# Tuning a minibinder against Ureaplasma triosephosphate isomerase

The binder covers a mostly helical patch on Ureaplasma triosephosphate isomerase, where two neighbouring stretches of chain present hydrophobic side chains bordered by polar and charged ones. Every structure and binding verdict here comes from computation, not measurement.

Target sequence: MKYLLANFKMNANQQMLNQYFDQIDQFDADKLTIKLAIGDLYLDRFDDQAKQKQVELMAQDVFSERSGAYTGQISYSQILDIGINSTLIGHSELRFYQPQALVDHKTKTALANNLNVVLCIGEDDFVYEEKKSISFIIDQLVNVVNYKNLKNLIVAYEPIFAIGKEAASLEHINKVTQVIKTYLYNCTNLNIPVLYGGSVNVSNLEDILSIKCIDGVLVGNASLDVNNLNQMIKIMTNLKDKDDQQ

Starting binder, 65 residues: MRERYRRRLRREAYRVFGAEFIAGLTDEERDVLIIIFVAQVENGGGSPSAERAFFRLFLRTIRAV

Backbone model:
Amino acid sequence: MKYLLANFKMNANQQMLNQYFDQIDQFDADKLTIKLAIGDLYLDRFDDQAKQKQVELMAQDVFSERSGAYTGQISYSQILDIGINSTLIGHSELRFYQPQALVDHKTKTALANNLNVVLCIGEDDFVYEEKKSISFIIDQLVNVVNYKNLKNLIVAYEPIFAIGKEAASLEHINKVTQVIKTYLYNCTNLNIPVLYGGSVNVSNLEDILSIKCIDGVLVGNASLDVNNLNQMIKIMTNLKDKDDQQ
Amino acid sequence: MRERYRRRLRREAYRVFGAEFIAGLTDEERDVLIIIFVAQVENGGGSPSAERAFFRLFLRTIRAV
Repeated sequence: MKYLLANFKMNANQQMLNQYFDQIDQFDADKLTIKLAIGDLYLDRFDDQAKQKQVELMAQDVFSERSGAYTGQISYSQILDIGINSTLIGHSELRFYQPQALVDHKTKTALANNLNVVLCIGEDDFVYEEKKSISFIIDQLVNVVNYKNLKNLIVAYEPIFAIGKEAASLEHINKVTQVIKTYLYNCTNLNIPVLYGGSVNVSNLEDILSIKCIDGVLVGNASLDVNNLNQMIKIMTNLKDKDDQQ
Repeated sequence: MRERYRRRLRREAYRVFGAEFIAGLTDEERDVLIIIFVAQVENGGGSPSAERAFFRLFLRTIRAV
């Protein structure tokens, strides 16, 4: 099973989404899971169209409380109420406002209430240049490994320095994702999916997926063009088995 | 408050692992040790021997990559 996840951020509108879903190619759902974070305002409207294409939708964030005096927030309960079962949590753009303890709490609550969580982690330039990537990444995971329902967890490694720039080197991606995978397994005895994000596009996708520890990708800007999504679908459904690359 | 609590647990980690073992770690390896040890204590961690065994196993992965 490979994962093709997309974060549209704040870029979608109704006209774009109508055209987008109409143009998604058929794919083998036994080989590939697709989840699109299209923007929470559009989740209810487009869920049926997504399902007709075997695509799941996800929220871009959720709040940790079921309900209450939290003006402007969207609760995990509200997302579930409209039939959406997945969310991103802890994307780097949100981490400017959300400390690790809040990200942990939201992750804990979402998992405890049977929401599928894509937890985003990643270090910035400063941490990377100080050669502290591993310790920083472990600190972002150290509490989550003790939560309930971890079978519903996906971890997306998205180094901040790779967002909107160039992807991290294959060597660095391999190093960090191997550590993440091993840490998660040693703590949980689960093979939790680990994805890479940060400047993923059609031209680098095969190289990134050649890394054995990577179960898929989280795509940003490149995913906004459905033709790019369809090329990624073709690439990801035609991969050779990991035990024989030649 | 979290910082003072974590400093106390860092000292306890030195007691559990021994200063000579910790002195043989790189700065990042030591940070990882402290991070994992503190989390294990906060989540009802196991015996000192289980904590040492877990970190020694994980350290092999860090050094292999």

At the start, the binder's third helix lies along the target from Lys132 to Asn146, while its fourth helix and tail mainly cover Lys175 to Cys187. All mutations are in the binder, and each round builds on the best design so far.

## Round 1: positions 2 and 28

With arginine 2 to serine and glutamate 28 to aspartate, the binder is predicted to grip the target more tightly. Both are kept.

On helix 3, the shorter Asp28 retains hydrogen bonds to the target backbone at Ile134 and Ser135 but loses the one at Ser133. It adds a bond to the Ser135 side chain and contact with Lys131. Loop position 2 has no lasting target contact, so Asp28 is the likelier contributor, though it is not tested alone.

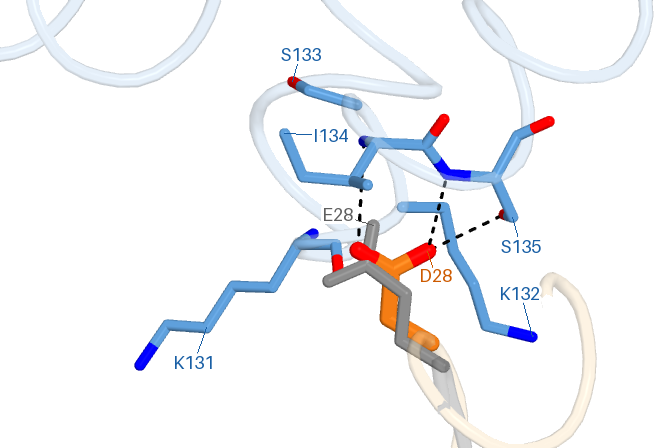
Glutamate 28 to aspartate beside target Lys131 through Ser135, with the old side chain gray, the new one orange and target residues blue. Throughout, dashed lines are the polar contacts of just the one model drawn; the text goes by what most predictions agree on, which may be fewer bonds.

## Round 2: positions 43 and 65

Next come asparagine 43 to glutamine and valine 65 to alanine, which together neither help nor hurt predicted binding. Neither is kept.

The longer Gln43 hydrogen-bonds to target Asn146. Meanwhile, the smaller Ala65 in the tail keeps target Lys175 but loses Gln178, and binder Ala39 slips off Val142. These changes may cancel.

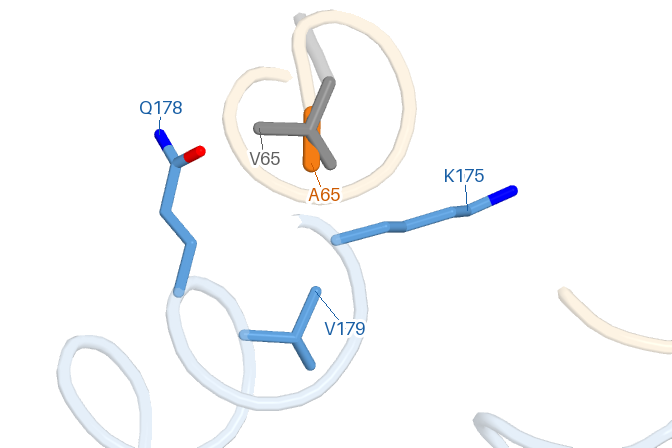
Valine 65 to alanine near target Lys175, Gln178 and Val179.

## Round 3: positions 35 and 61

The variant with isoleucine 35 to valine and threonine 61 to histidine is expected to associate less readily than the best design so far, and is dropped.

Val35, midway along helix 3, trades target Ser135 for Ile138. On helix 4, His61 touches target Thr182 as threonine does. Either the smaller valine or the bulkier histidine could spoil the fit.

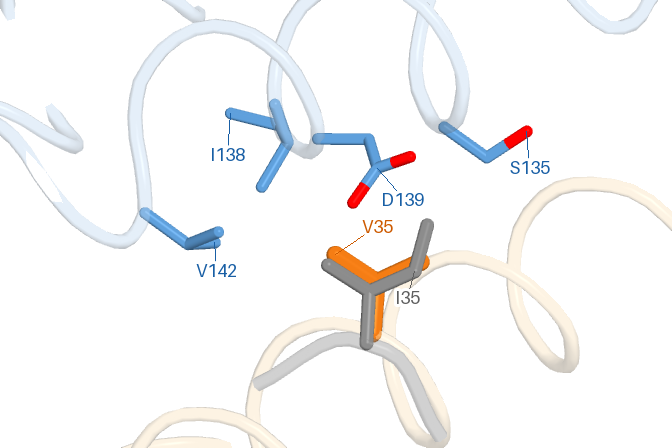
Isoleucine 35 to valine among target Ser135, Ile138, Asp139 and Val142.

## Round 4: positions 35 and 54

With isoleucine 35 to histidine and phenylalanine 54 to leucine, modelled binding is far weaker, so both are discarded.

The variant has no reliable placement on the target. Plausibly, a polar ring suits target Val142 poorly, or leucine cannot replace the broad aromatic face that Phe54 lays against target Tyr183, Asn186 and Cys187.

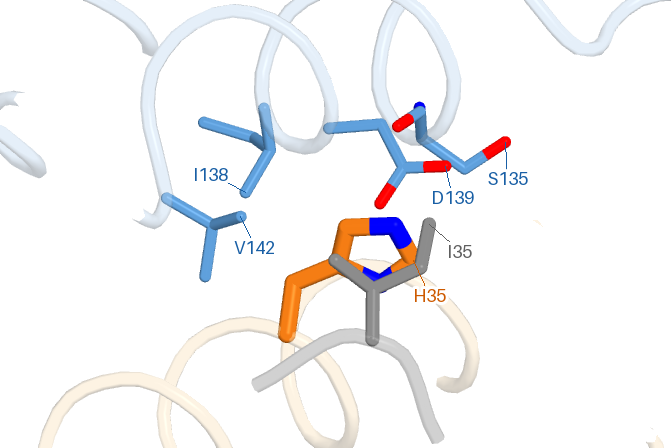
Isoleucine 35 to histidine among target Ser135, Ile138, Asp139 and Val142.

## Round 5: positions 32 and 62

This round tests valine 32 to leucine and isoleucine 62 to phenylalanine, which hurt predicted binding badly and are dropped.

Both original residues rest against target Ile134, from helices 3 and 4 respectively. Enlarging both may crowd that spot, although the variant's binding geometry is too uncertain to show it.

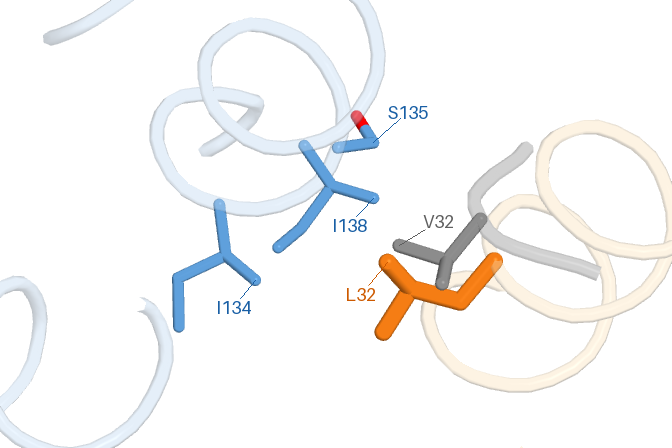
Valine 32 to leucine beside target Ile134, Ser135 and Ile138.

## Round 6: positions 35 and 43

Carrying isoleucine 35 to glutamate and asparagine 43 to histidine, the binder is expected to associate far less readily. Neither stays.

No dependable complex emerges. Asn43 only grazes target Asn146, so suspicion falls more on Glu35, which would replace hydrophobic packing with a negative charge beside target Asp139.

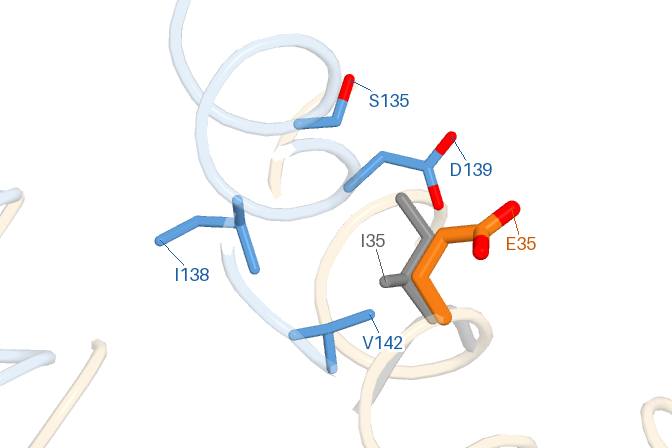
Isoleucine 35 to glutamate, overlaid on the earlier design's pose, near target Asp139 and Val142.

## Round 7: positions 27 and 35

With aspartate 27 to leucine and isoleucine 35 to lysine, the predicted hold is much looser, and the pair is rejected.

Lysine might seem a natural partner for target Asp139, yet the variant finds no convincing placement. Position 35 may need hydrophobic packing more than charge pairing. Losing Asp27, which brushes target Lys132, could also contribute.

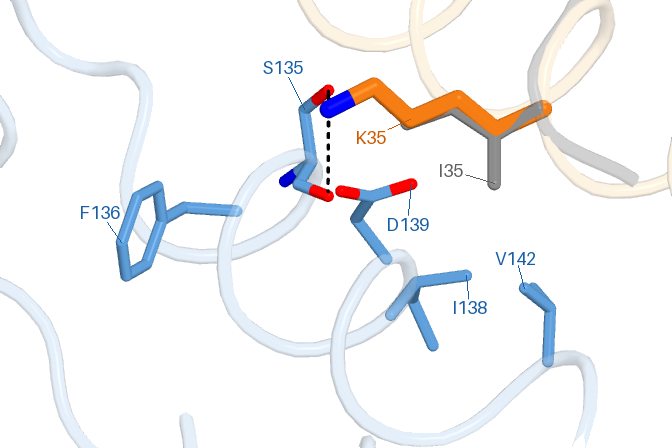
Isoleucine 35 to lysine near target Ser135, Phe136, Ile138, Asp139 and Val142.

## Round 8: positions 31 and 43

Here the mutations are aspartate 31 to histidine and asparagine 43 to glutamate, which sharply reduce computed binding and are dropped.

Asp31 forms a salt bridge with target Lys132, whereas His31 merely skims Ser135. Glu43 contacts target Asn146, but binder Ala39 loses Val142. The missing charge pair is the most plausible cause.

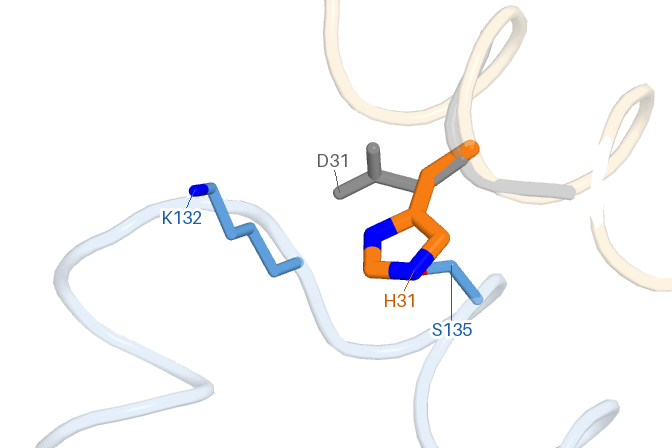
Aspartate 31 to histidine beside target Lys132 and Ser135.

## Round 9: positions 32 and 34

The variant with valine 32 to threonine and isoleucine 34 to phenylalanine is predicted to associate more readily, and becomes the best design so far.

Threonine is about valine's size but carries a hydroxyl. Thr32 hydrogen-bonds to the backbone of target Ser135, and its packing shifts from Ile134 to Ile138. Position 34 makes no persistent target contact either way, though an indirect benefit from Phe34 remains possible.

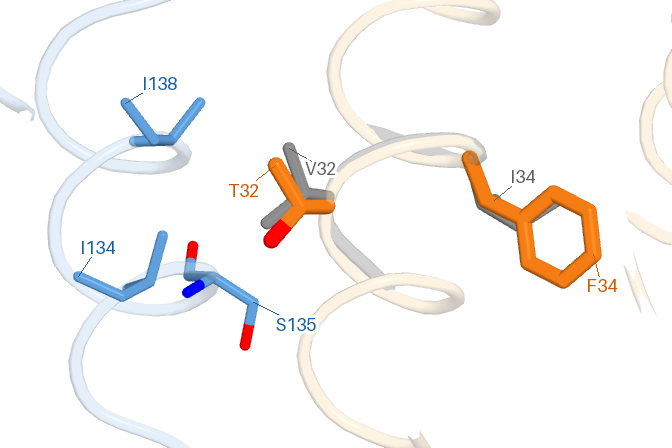
Valine 32 to threonine and isoleucine 34 to phenylalanine, with target Ile134, Ser135 and Ile138.

## Round 10: positions 39 and 46

With alanine 39 to asparagine and glycine 46 to leucine, the binder is modelled as binding far less tightly. Neither is kept.

Ala39 sits against target Val142, while Gly46 lies in a loop without stable target contact. The variant cannot be placed reliably, so the contacts leave the loss unexplained.

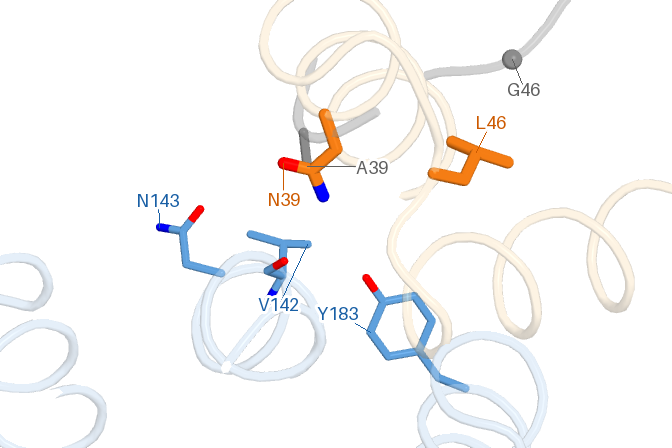
Alanine 39 to asparagine and glycine 46 to leucine, overlaid on the earlier design's pose, with target Val142, Asn143 and Tyr183.

## Round 11: positions 32 and 58

The next pair is threonine 32 to lysine and phenylalanine 58 to leucine, which greatly weakens predicted binding and is discarded.

The bound arrangement is uncertain. Lysine may be too long for Thr32's site, and leucine may underfill the hydrophobic patch that Phe58 covers on target Ile138, Val179 and Tyr183.

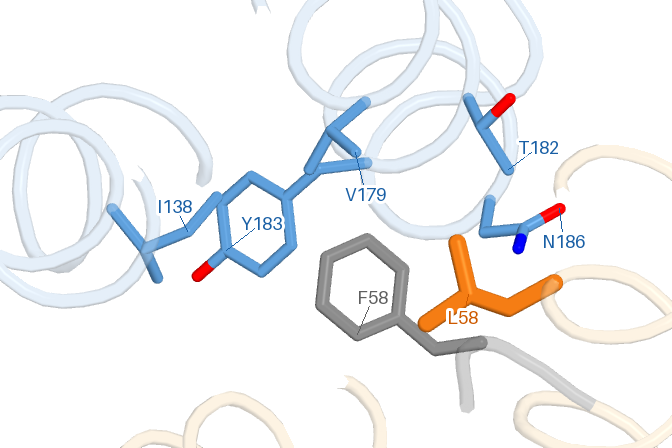
Phenylalanine 58 to leucine among target Ile138, Val179, Thr182, Tyr183 and Asn186.

## Round 12: positions 39 and 43

With alanine 39 to asparagine and asparagine 43 to glutamine, the variant is expected to associate about as readily as the best design so far, which stands.

Asn39 keeps contact with target Val142 and hydrogen-bonds to its backbone, Asn143 and Asn146. Gln43 also meets Asn146. These bonds may only repay the cost of displacing water. Asn39 being tolerated here points toward Leu46, or the combination, in round 10.

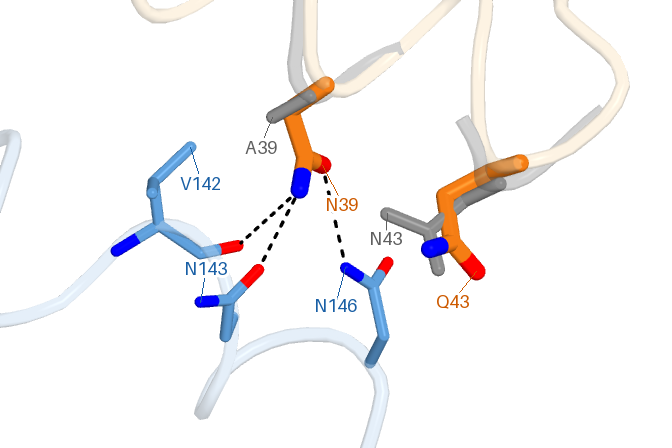
Alanine 39 to asparagine and asparagine 43 to glutamine beside target Val142, Asn143 and Asn146.

## Round 13: positions 28 and 62

With aspartate 28 to glutamate and isoleucine 62 to tyrosine, predicted affinity is far lower, so both are dropped.

Glu28 returns to its starting contacts, giving up target Lys131 and the Ser135 side-chain bond. Tyr62 leans on target Ile134 instead of Val179. The reversal may cost something, as may an aromatic ring at position 62, a feature shared with round 5.

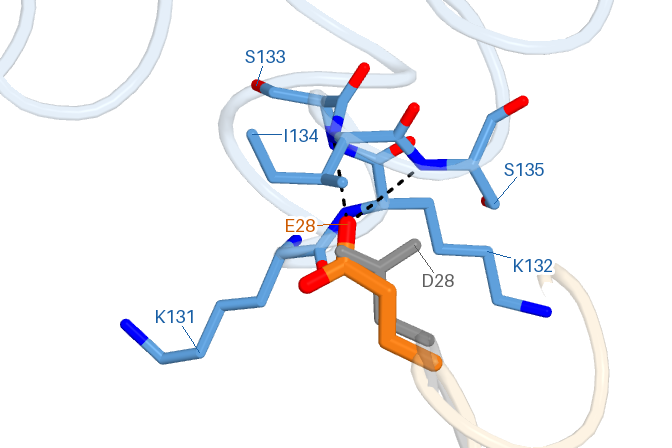
Aspartate 28 to glutamate beside target Lys131 through Ser135.

## Round 14: positions 8 and 46

This round tries arginine 8 to glutamate and glycine 46 to lysine, which leave computed binding about level. Neither is adopted.

Neither position 8, on helix 1, nor loop position 46 engages the target steadily, before or after. The loop apparently does not require glycine, so its removal alone is unlikely to explain round 10.

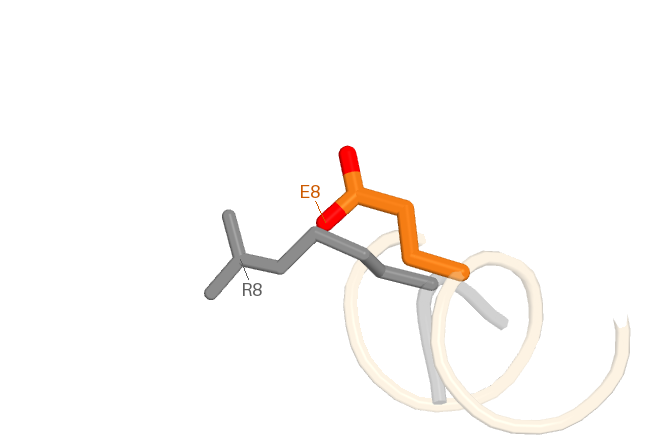
Arginine 8 to glutamate, with no target residue close enough to draw.

## Round 15: positions 31 and 32

The variant with aspartate 31 to arginine and threonine 32 to tyrosine is predicted to associate much less readily, and is rejected.

There is no trustworthy complex to inspect. Arginine would put a positive charge beside target Lys132 in place of the salt bridge, and tyrosine probably overfills Thr32's space against target Ser135 and Ile138.

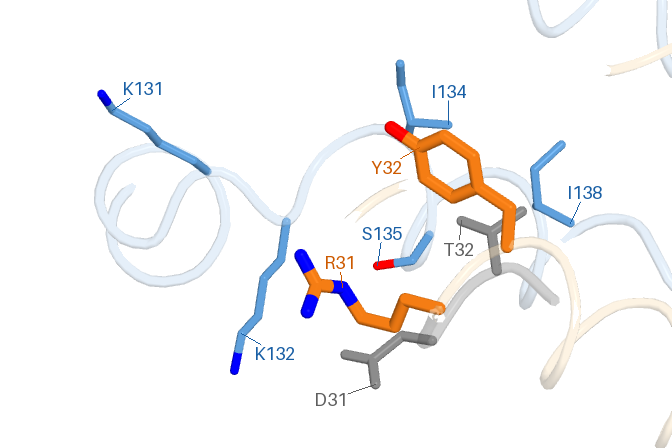
Aspartate 31 to arginine and threonine 32 to tyrosine near target Lys132, Ile134, Ser135 and Ile138.

## Round 16: positions 35 and 57

With isoleucine 35 to tryptophan and leucine 57 to threonine, modelled binding is far weaker. Both are dropped.

Trp35 still touches target Ser135 and Asp139 but loses the hydrophobic Ile138 and Val142, suggesting that shape matters as well as greasiness. Thr57, on helix 4, gives up only a faint contact with target Asn186.

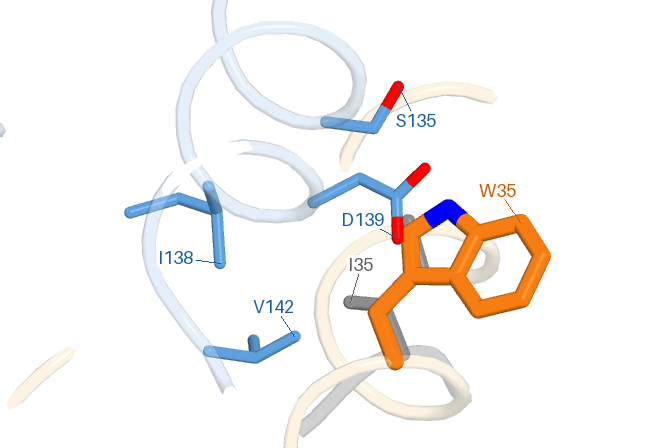
Isoleucine 35 to tryptophan among target Ser135, Ile138, Asp139 and Val142.

## Round 17: positions 57 and 65

Next come leucine 57 to asparagine and valine 65 to alanine, which help predicted binding and are carried forward.

Asn57, like leucine, only grazes target Asn186. Ala65 loses target Gln178, and binder Ile62 shifts from Val179 to Ile134. These contacts do not explain the gain. Ala65 brings no net benefit with its round 2 partner, hinting at Asn57, but the backgrounds differ.

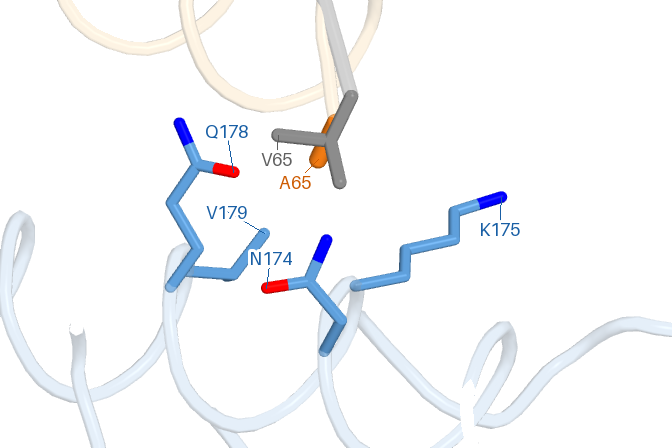
Valine 65 to alanine near target Asn174, Lys175, Gln178 and Val179.

## Round 18: positions 8 and 39

Carrying arginine 8 to glutamate and alanine 39 to asparagine, the binder is expected to associate about as readily as before. Neither is kept.

Glu8 stays out of the interface. Asn39 again hydrogen-bonds to target Val142, Asn143 and Asn146, while binder Ile35 loses Ile138. As in round 12, extra hydrogen bonds bring no net predicted gain.

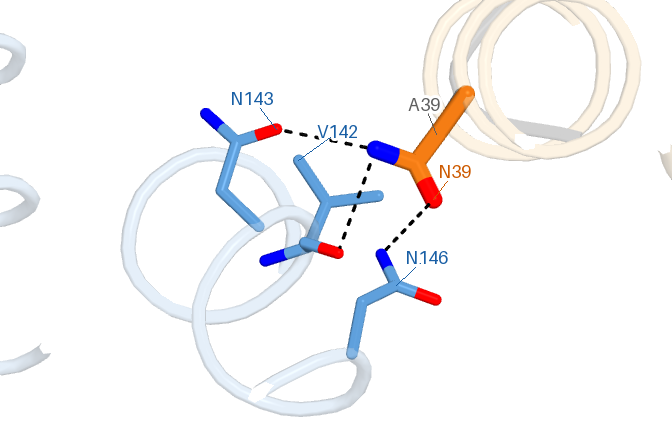
Alanine 39 to asparagine beside target Val142, Asn143 and Asn146.

## What this target wants

The overall best design comes from round 17 and carries Ser2, Asp28, Thr32, Phe34, Asn57 and Ala65. It is predicted to bind far better than the start, with a confidently modelled interface.

Final binder: MSERYRRRLRREAYRVFGAEFIAGLTDDERDTLFIIFVAQVENGGGSPSAERAFFRNFLRTIRAA

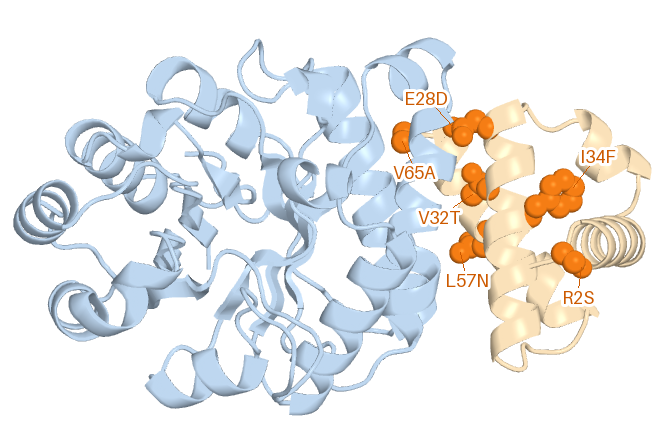
The whole final complex, with the target pale blue, the binder pale orange and side chains that differ from the start as orange spheres.

Because the mutations come in pairs, preferences at single positions are inferences. Around target Lys132 and Ser135, the predictions favor short polar binder residues: Asp28 and Thr32 for hydrogen bonds, and Asp31 for the salt bridge.

Across the hydrophobic centre, they favor binder Ile35 against target Ile138 and Val142, aromatic Phe54 and Phe58 around target Tyr183, and aliphatic Ile62 near target Ile134. Binder Ile36 also packs here but is never varied. Positions 39, 43, 57 and 65 look more tolerant, though added hydrogen bonds near target Asn146 show no clear benefit.

The predictions argue against losing the acid at binder position 31, enlarging 32, placing a charge or ring at 35, trimming either interface phenylalanine to leucine, putting leucine at 46, or making 62 aromatic.